Antibody variants against the methylaspartate mutase sigma subunit

The target was the methylaspartate mutase sigma subunit from Bacteroidota: MKALALLTTVPSDAHNWNLIFMQLLLEENGFTVINLGPCVPYDLLASACLKHNPDVVVVSTINGHGFIEGKALITETRKVPGLADTPFFIGGKLSTDATLSHLYAVELELAGYRKAFNGGDGLPDFLQQLEQIKSRKTTLSVLPPPR

The starting antibody Fv, with its heavy (H:) and light (L:) chains each numbered sequentially, was: VH: QVQLQQSGPGLVKPSGTLSLTCAVSGASISSFSLSSWVRQSPGRGLEWIGGIFNSRYTKYSPSLKSRVTMSVDQPKNQFSLHLTSVTAADTAVYYCARPDEDPEYWGQGTLVTVSS VL: DIQLTQSPSSLSVSVGDRVTITCRASQAIYKMLAWYQQKPGKAPKLLLYAADKLQSGVPSRFSGSGSGTDFTLTISSLQPEDFATYYCQHIYKHMFFGGGTKVEIK

Computed backbone of the complex, before any changes:
Amino acid sequence: MKALALLTTVPSDAHNWNLIFMQLLLEENGFTVINLGPCVPYDLLASACLKHNPDVVVVSTINGHGFIEGKALITETRKVPGLADTPFFIGGKLSTDATLSHLYAVELELAGYRKAFNGGDGLPDFLQQLEQIKSRKTTLSVLPPPR
Amino acid sequence: QVQLQQSGPGLVKPSGTLSLTCAVSGASISSFSLSSWVRQSPGRGLEWIGGIFNSRYTKYSPSLKSRVTMSVDQPKNQFSLHLTSVTAADTAVYYCARPDEDPEYWGQGTLVTVSS
Amino acid sequence: DIQLTQSPSSLSVSVGDRVTITCRASQAIYKMLAWYQQKPGKAPKLLLYAADKLQSGVPSRFSGSGSGTDFTLTISSLQPEDFATYYCQHIYKHMFFGGGTKVEIK
């Protein structure tokens, strides 16, 4: 059974095509994808996570609000019972100031993201992280499935 | 500021190949998230033909997949459409586009007639 | 493939009327739906994206709703420039357009 990725963005990001690109990338790497589309409210994200129980959540954003809204996103999501340990990745344009993006990525990881990536330079590391998610799924499928 | 300018013949013989080019000005095509083609004929509404996503993934409409090829020429800042084995059913106005985002970009449209 | 069914296929209406056009997807597409306006001889023009977000420069009389399979476009008070054909469109996996709704003067 393929690993399931839930693909989303922050509420203020209206871009479509980066999400379609990310969906195609995830599918090429062996994931089944549920794509929530642009402008996703935090409560829609939380309800979709509970409904689908994804192996990973991928937050892709390019409007420069990734740090501010990404931090609020993970803070609100981790308050939801059942979502405390779900792996979340965030990537894209975290802020309009590229010189601070590394620091913002560190802050996002401290806030609860498994990994934060800044720009396209993070793609090799992202693909490696996806392999780790798939490896854990394979290991768990030899044991009784979790709920 | 960004403009899509289409070029290519407006008349194509049956069984021939329809070829159109879309030149991008005001931005690099490498920065485009999607380079796509859409067509419209009197007997059908708007029909997606295909698109190239971030110069990495190419997707074609299932109904046209066997006859369509798209490509990017980064040095010329252009992308192209080729549709083979055309019939009268392929007579339509063809648009290149980056739709569904603000700002959206559309070419001026090219009427291609398939006729002897 | 995800099918989009628009209704009605055409409307005869008067200036000032409230117009509602519906679009139904054969499976859930969440907020991945756009609405286009097209006038004869012109390229389609984006009105709404993400089901309910207004494109820049589009008048506030246009609105949209929906987040699953059932979507609506509403024109609160039709203006003379609003006589056109309207298409819904999704981009989930492939880009597909609905069949269109022609809004005509009665």

Every structure and every effect on binding was computed rather than measured.

The first variant, L:I91Y in CDR-L3, was much less likely to bind than the starting design, by the model. L:Ile91 had rested against the target's Asn16 and Trp17. The tyrosine hydrogen-bonded to Asn16 and reached Ile20 and Pro38, but it left Trp17 and the antibody shifted, costing CDR-H2 contacts with target Phe21 and Leu24. The ring was probably too large for this site.

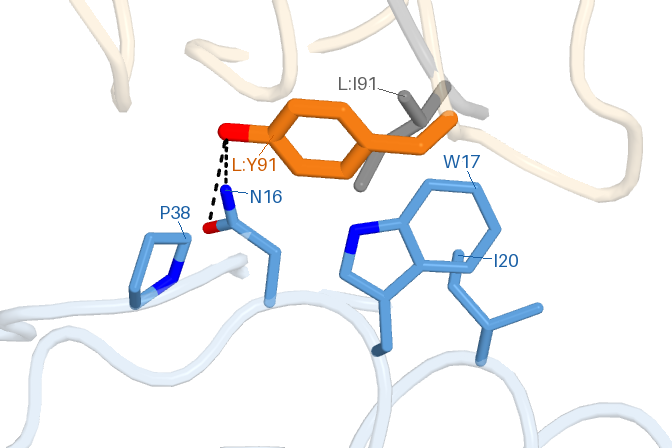
L:I91Y is shown with the old side chain in gray, the new one in orange, and target Asn16, Trp17, Ile20 and Pro38 in blue. Here and below, any dashes link polar atoms that lie close in one sampled model; the text follows the consensus of the predictions, so the two can differ.

L:Y30T, in CDR-L1, left the predicted likelihood of binding about the same. Threonine touched target Leu36 just as tyrosine had, and L:Met32 picked up target Leu19, so the aromatic ring seemed dispensable. The starting design remained the current lead.

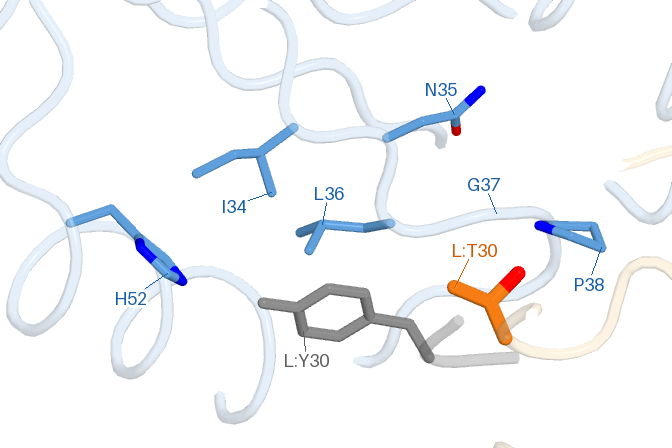
L:Y30T is shown beside target residues Ile34 to Pro38 and His52.

With H:Y57H, in CDR-H2, the model found binding far less likely. H:Tyr57 had lain across Phe21, Leu24 and Leu25 of a target helix while hydrogen-bonding to Glu28. The variant could not be placed reliably, so its contacts were unknown, though a smaller, more polar ring would plausibly cover that hydrophobic surface less well.

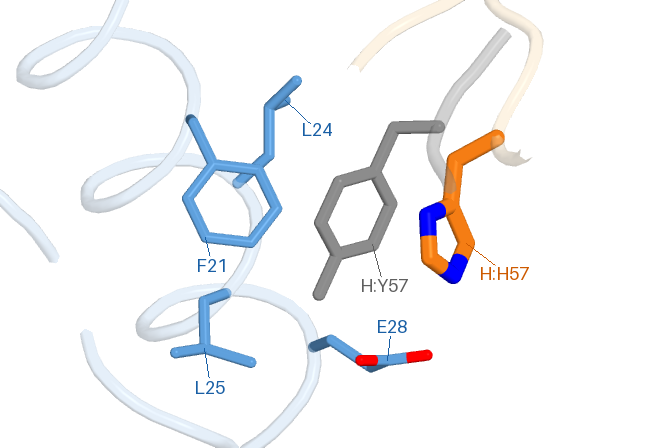
H:Y57H is laid onto the earlier design's pose, with target Phe21, Leu24, Leu25 and Glu28.

At the same position, H:Y57R was also much less likely to bind in the model. Arginine kept target Leu24 and formed a salt bridge with Glu28, but it gave up Phe21 and Leu25, and H:Arg56 lost its own bridge to Glu28. Both replacements suggested that tyrosine's value lay in combining a broad hydrophobic face with a polar tip.

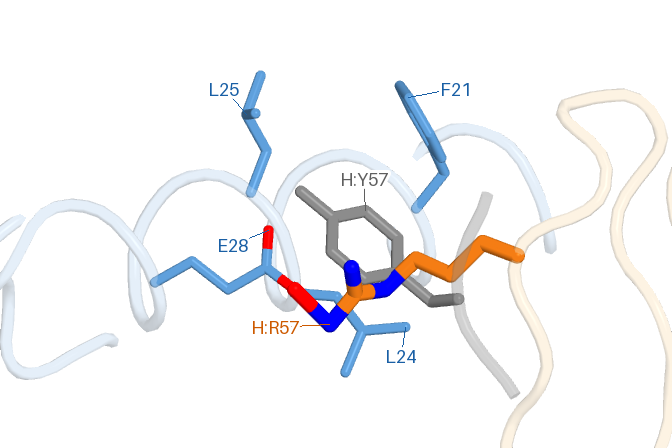
H:Y57R is shown against target Phe21, Leu24, Leu25 and Glu28.

The CDR-H1 mutation H:L34F lowered the predicted likelihood of binding. Phenylalanine still met target Trp17, but H:Ser33 no longer did. Target Phe21 exchanged H:Asn54 for H:Phe53, and the salt bridge from H:Arg56 to target Glu28 was lost. The extra bulk may have disturbed the seating of the neighboring loop.

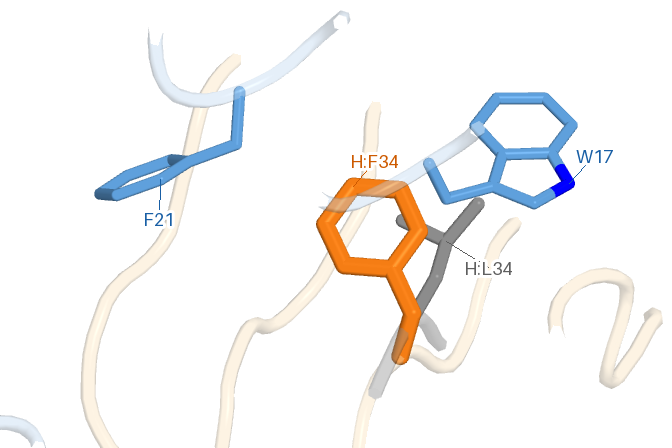
H:L34F is shown with target Trp17 and Phe21, the old binder laid onto the new pose.

Next came H:D100S, in CDR-H3, which the model judged more likely to bind. Serine kept the aspartate's contact with target Trp17 and added a backbone hydrogen bond to Asn16. A small, uncharged residue perhaps let the loop settle more comfortably at the start of the helix. This variant became the current lead.

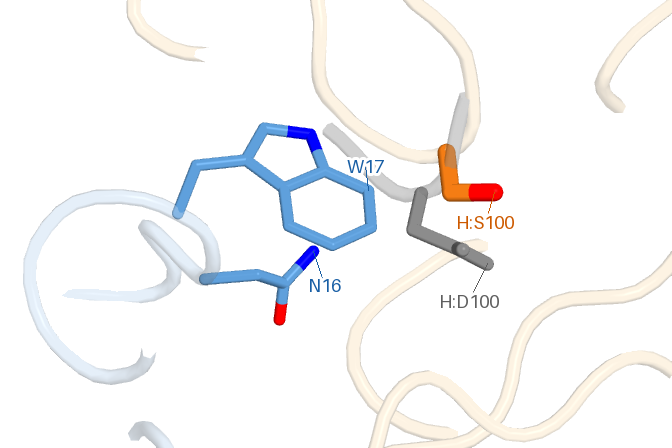
H:D100S is shown beside target Asn16 and Trp17.

Adding H:E101Y to that lead made binding less likely, by the model. The glutamate had hydrogen-bonded to the backbone of target Asn16 and Trp17. Tyrosine bonded to the backbone of Ala14 and Asn16 but left Trp17, while H:Pro99 and H:Ser100 lost their backbone hydrogen bonds to the target. A carboxylate suits the exposed amide groups where a helix begins, and tyrosine probably could not fill that role.

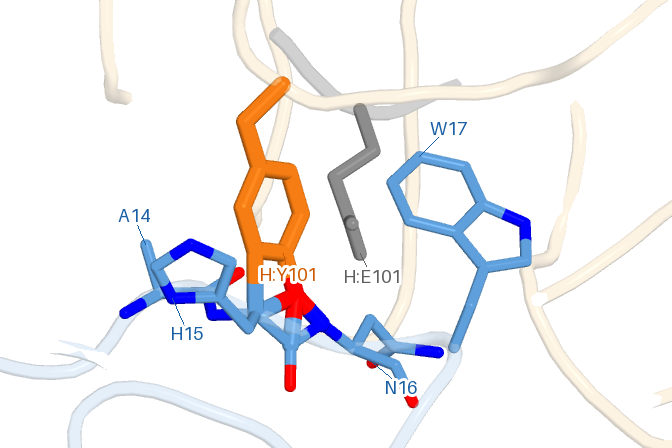
H:E101Y is shown with target Ala14, His15, Asn16 and Trp17.

For H:N54P, in CDR-H2, the predicted chance of binding fell sharply. The asparagine had leaned on target Phe21, whereas proline found no lasting partner. H:Phe53 and H:Ser55 took up Phe21, but H:Arg56 lost both that ring and its salt bridge to Glu28, and H:Tyr57 lost target Leu25. Proline's constrained backbone likely reshaped the loop.

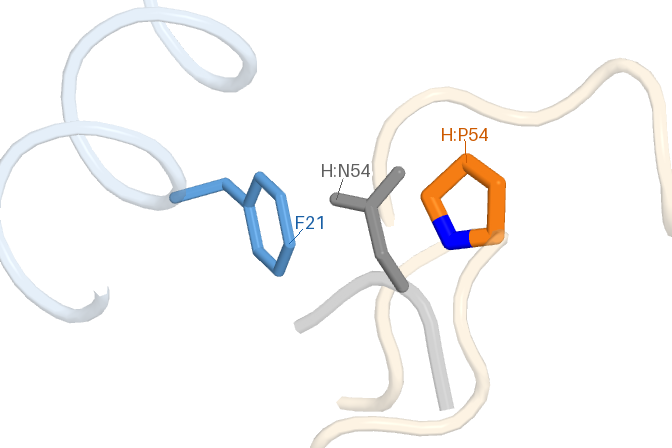
H:N54P is shown near target Phe21.

The CDR-L3 variant L:Y92L was modelled as about as likely to bind as the current lead. Leucine retained the contact with target Asn35. Nearby, L:Tyr30 and L:Met32 let go of Asn35, while CDR-L1 gained hydrogen bonds to target His52 and Leu36. These exchanges may have balanced, and the mutation was not kept.

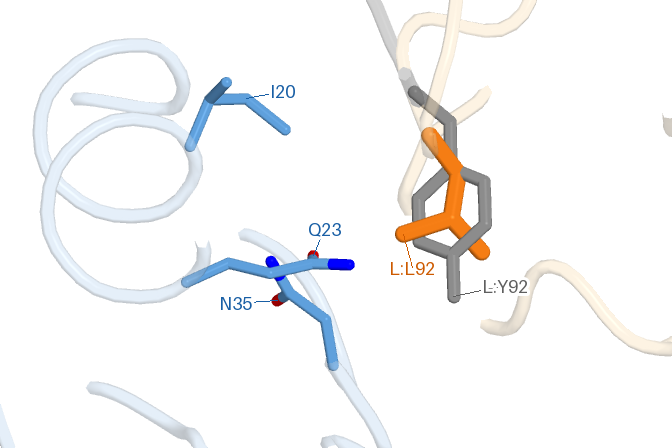
L:Y92L is shown with target Ile20, Gln23 and Asn35.

Back in CDR-H3, H:P99F raised the predicted likelihood of binding. Proline had offered target Trp17 a backbone hydrogen bond, and phenylalanine packed against that residue instead. H:Ser33 and H:Ser100 drew back from Trp17, and H:Ser100 lost its bond to Asn16, while L:Ala50 and L:Lys53 reached target Ala14. Aromatic packing on the tryptophan plausibly outweighed the losses. The current lead now carried H:D100S and H:P99F.

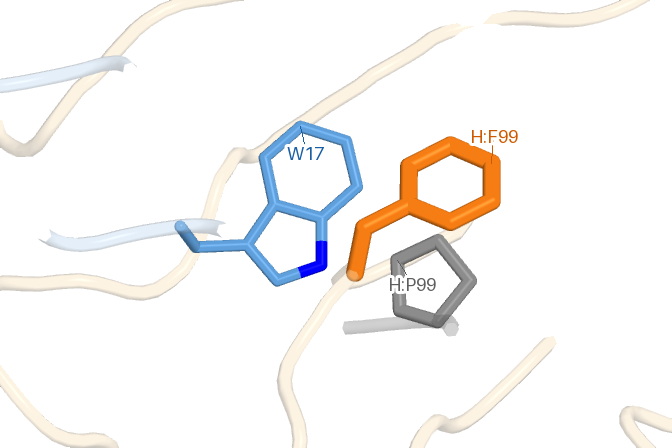
H:P99F is shown against target Trp17.

H:F32P, in CDR-H1, gave a variant that was far less likely to bind, according to the model. In the current lead, H:Phe32 touched target Asn18, Phe21 and Ile62, while proline reached only Trp17. H:Glu101 also changed partners, losing its bond to the target Asn16 backbone and pairing with target Lys93. Either the missing ring or the stiffer backbone could have been responsible.

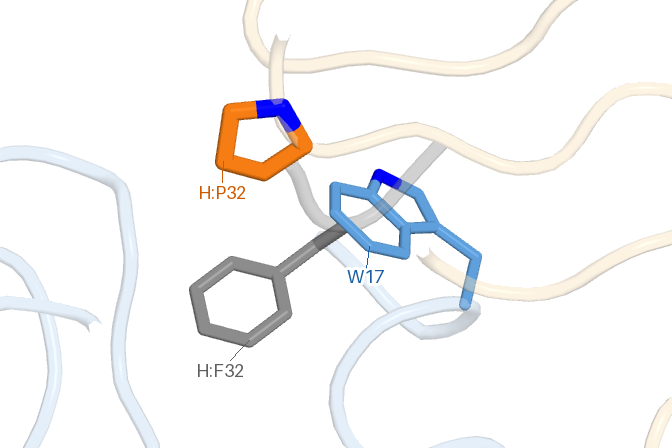
H:F32P is shown with target Trp17, the old binder laid onto the new pose.

Shortening an acidic side chain with H:E101D made binding neither more nor less likely in the model. Aspartate had less contact with target Asn16, yet preserved the hydrogen bonds to the backbone of Asn16 and Trp17. Set beside the tyrosine variant, this suggested that the carboxylate mattered more than its reach. The current lead kept glutamate.

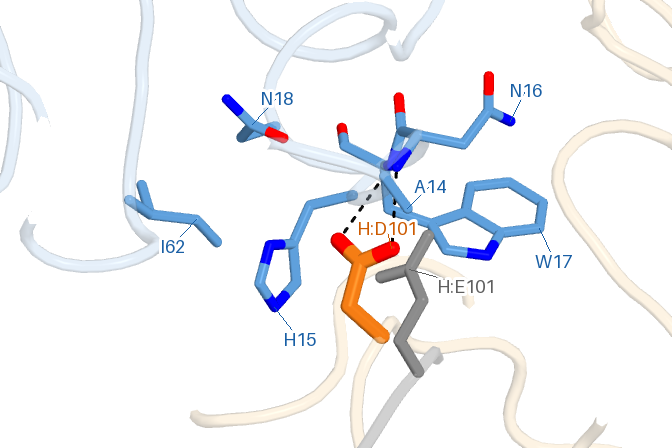
H:E101D is shown among target residues Ala14 to Asn18 and Ile62.

The model rated L:A50L, in CDR-L2, much less likely to bind. Alanine had sat against Ala14 and Pro38 in the target's loops. No dependable structure of the complex emerged with leucine, so crowding of a tight space was only a possible explanation.

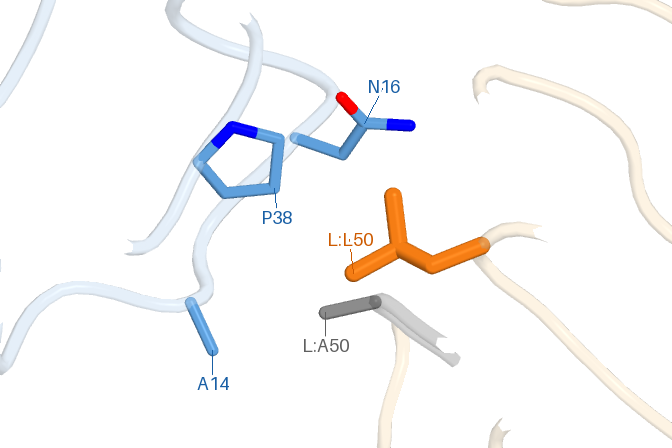
L:A50L is shown with target Ala14, Asn16 and Pro38.

With H:S100W, the predicted likelihood of binding dropped steeply. Serine by now only grazed target Trp17, and the tryptophan variant had no trustworthy placement from which to read contacts. Since serine had fared better than both aspartate and tryptophan, the position appeared to prefer something small and neutral.

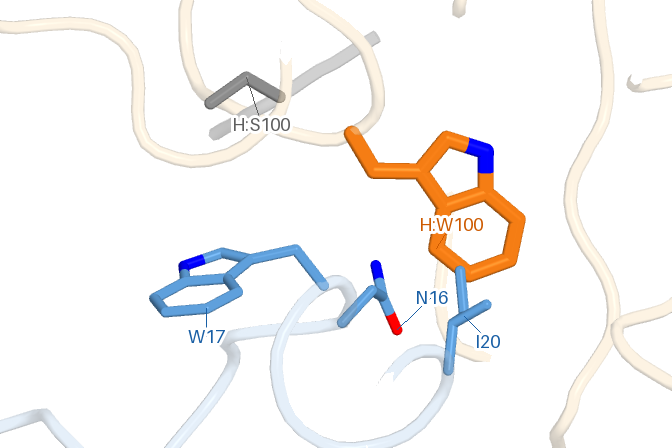
H:S100W is shown near target Asn16, Trp17 and Ile20.

In CDR-L3, L:I91T was more likely to bind than the current lead, by the model. Isoleucine had packed against target Asn16, Trp17 and Ile20. Threonine stayed on Trp17 and hydrogen-bonded to Asn16 through both backbone and side chain, while L:Tyr92 took up Ile20 and bonded to target Gln23. Tyrosine at L:91 had also bonded to Asn16, so the benefit probably came from offering a hydroxyl on a compact side chain. The mutation joined the current lead.

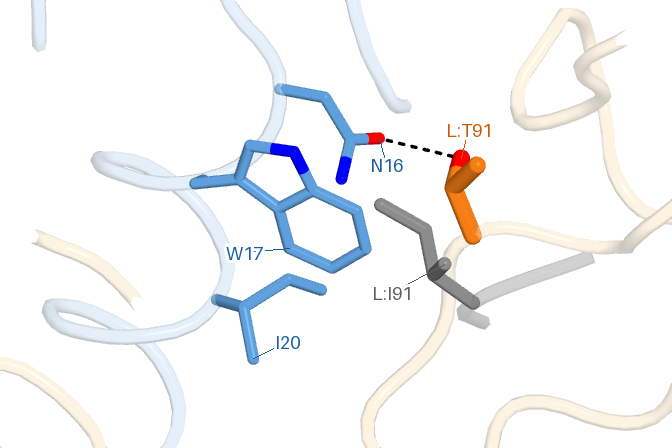
L:I91T is shown with target Asn16, Trp17 and Ile20.

H:F53Y, in CDR-H2, left the modelled chance of binding essentially unchanged. Either ring covered target Trp17, Ile20 and Leu24, and the added hydroxyl made no hydrogen bond to the target. Phenylalanine was retained.

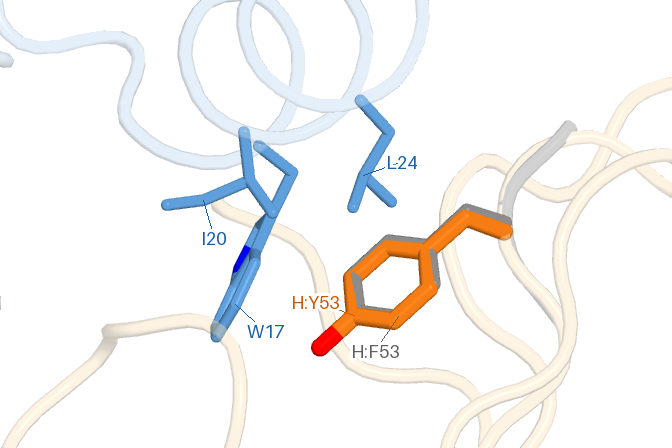
H:F53Y is shown against target Trp17, Ile20 and Leu24.

The best design overall combined H:D100S, H:P99F and L:I91T. It was predicted to be far more likely to bind than the starting antibody, with a confidently modelled interface, and its sequence was: VH: QVQLQQSGPGLVKPSGTLSLTCAVSGASISSFSLSSWVRQSPGRGLEWIGGIFNSRYTKYSPSLKSRVTMSVDQPKNQFSLHLTSVTAADTAVYYCARFSEDPEYWGQGTLVTVSS VL: DIQLTQSPSSLSVSVGDRVTITCRASQAIYKMLAWYQQKPGKAPKLLLYAADKLQSGVPSRFSGSGSGTDFTLTISSLQPEDFATYYCQHTYKHMFFGGGTKVEIK

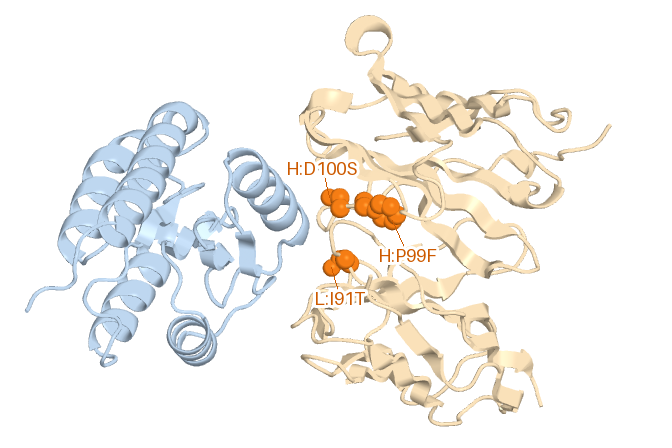
The whole final complex is shown with the target in pale blue, the binder in pale orange, and the side chains that differ from the start as orange spheres.

Taken together, the predictions favored a binder that surrounded target Asn16 and Trp17 and followed the helix out to Glu28. At the start of the helix they favored an aromatic ring at H:99, a small neutral residue at H:100, an acid of either length at H:101 and a compact hydroxyl-bearing residue at L:91, with H:Leu34 and L:Met95 also against Trp17. Along the helix they favored phenylalanine or tyrosine at H:53, tyrosine at H:57, and a loop that kept H:Asn54 on target Phe21 and H:Arg56 paired with target Glu28. L:30 and L:92 tolerated smaller residues, although L:92 was tested before its bond to target Gln23 appeared. The predictions argued against added bulk at H:34, H:100, L:50 and L:91, tyrosine at H:101, histidine or arginine at H:57, and proline in place of H:Phe32 or H:Asn54.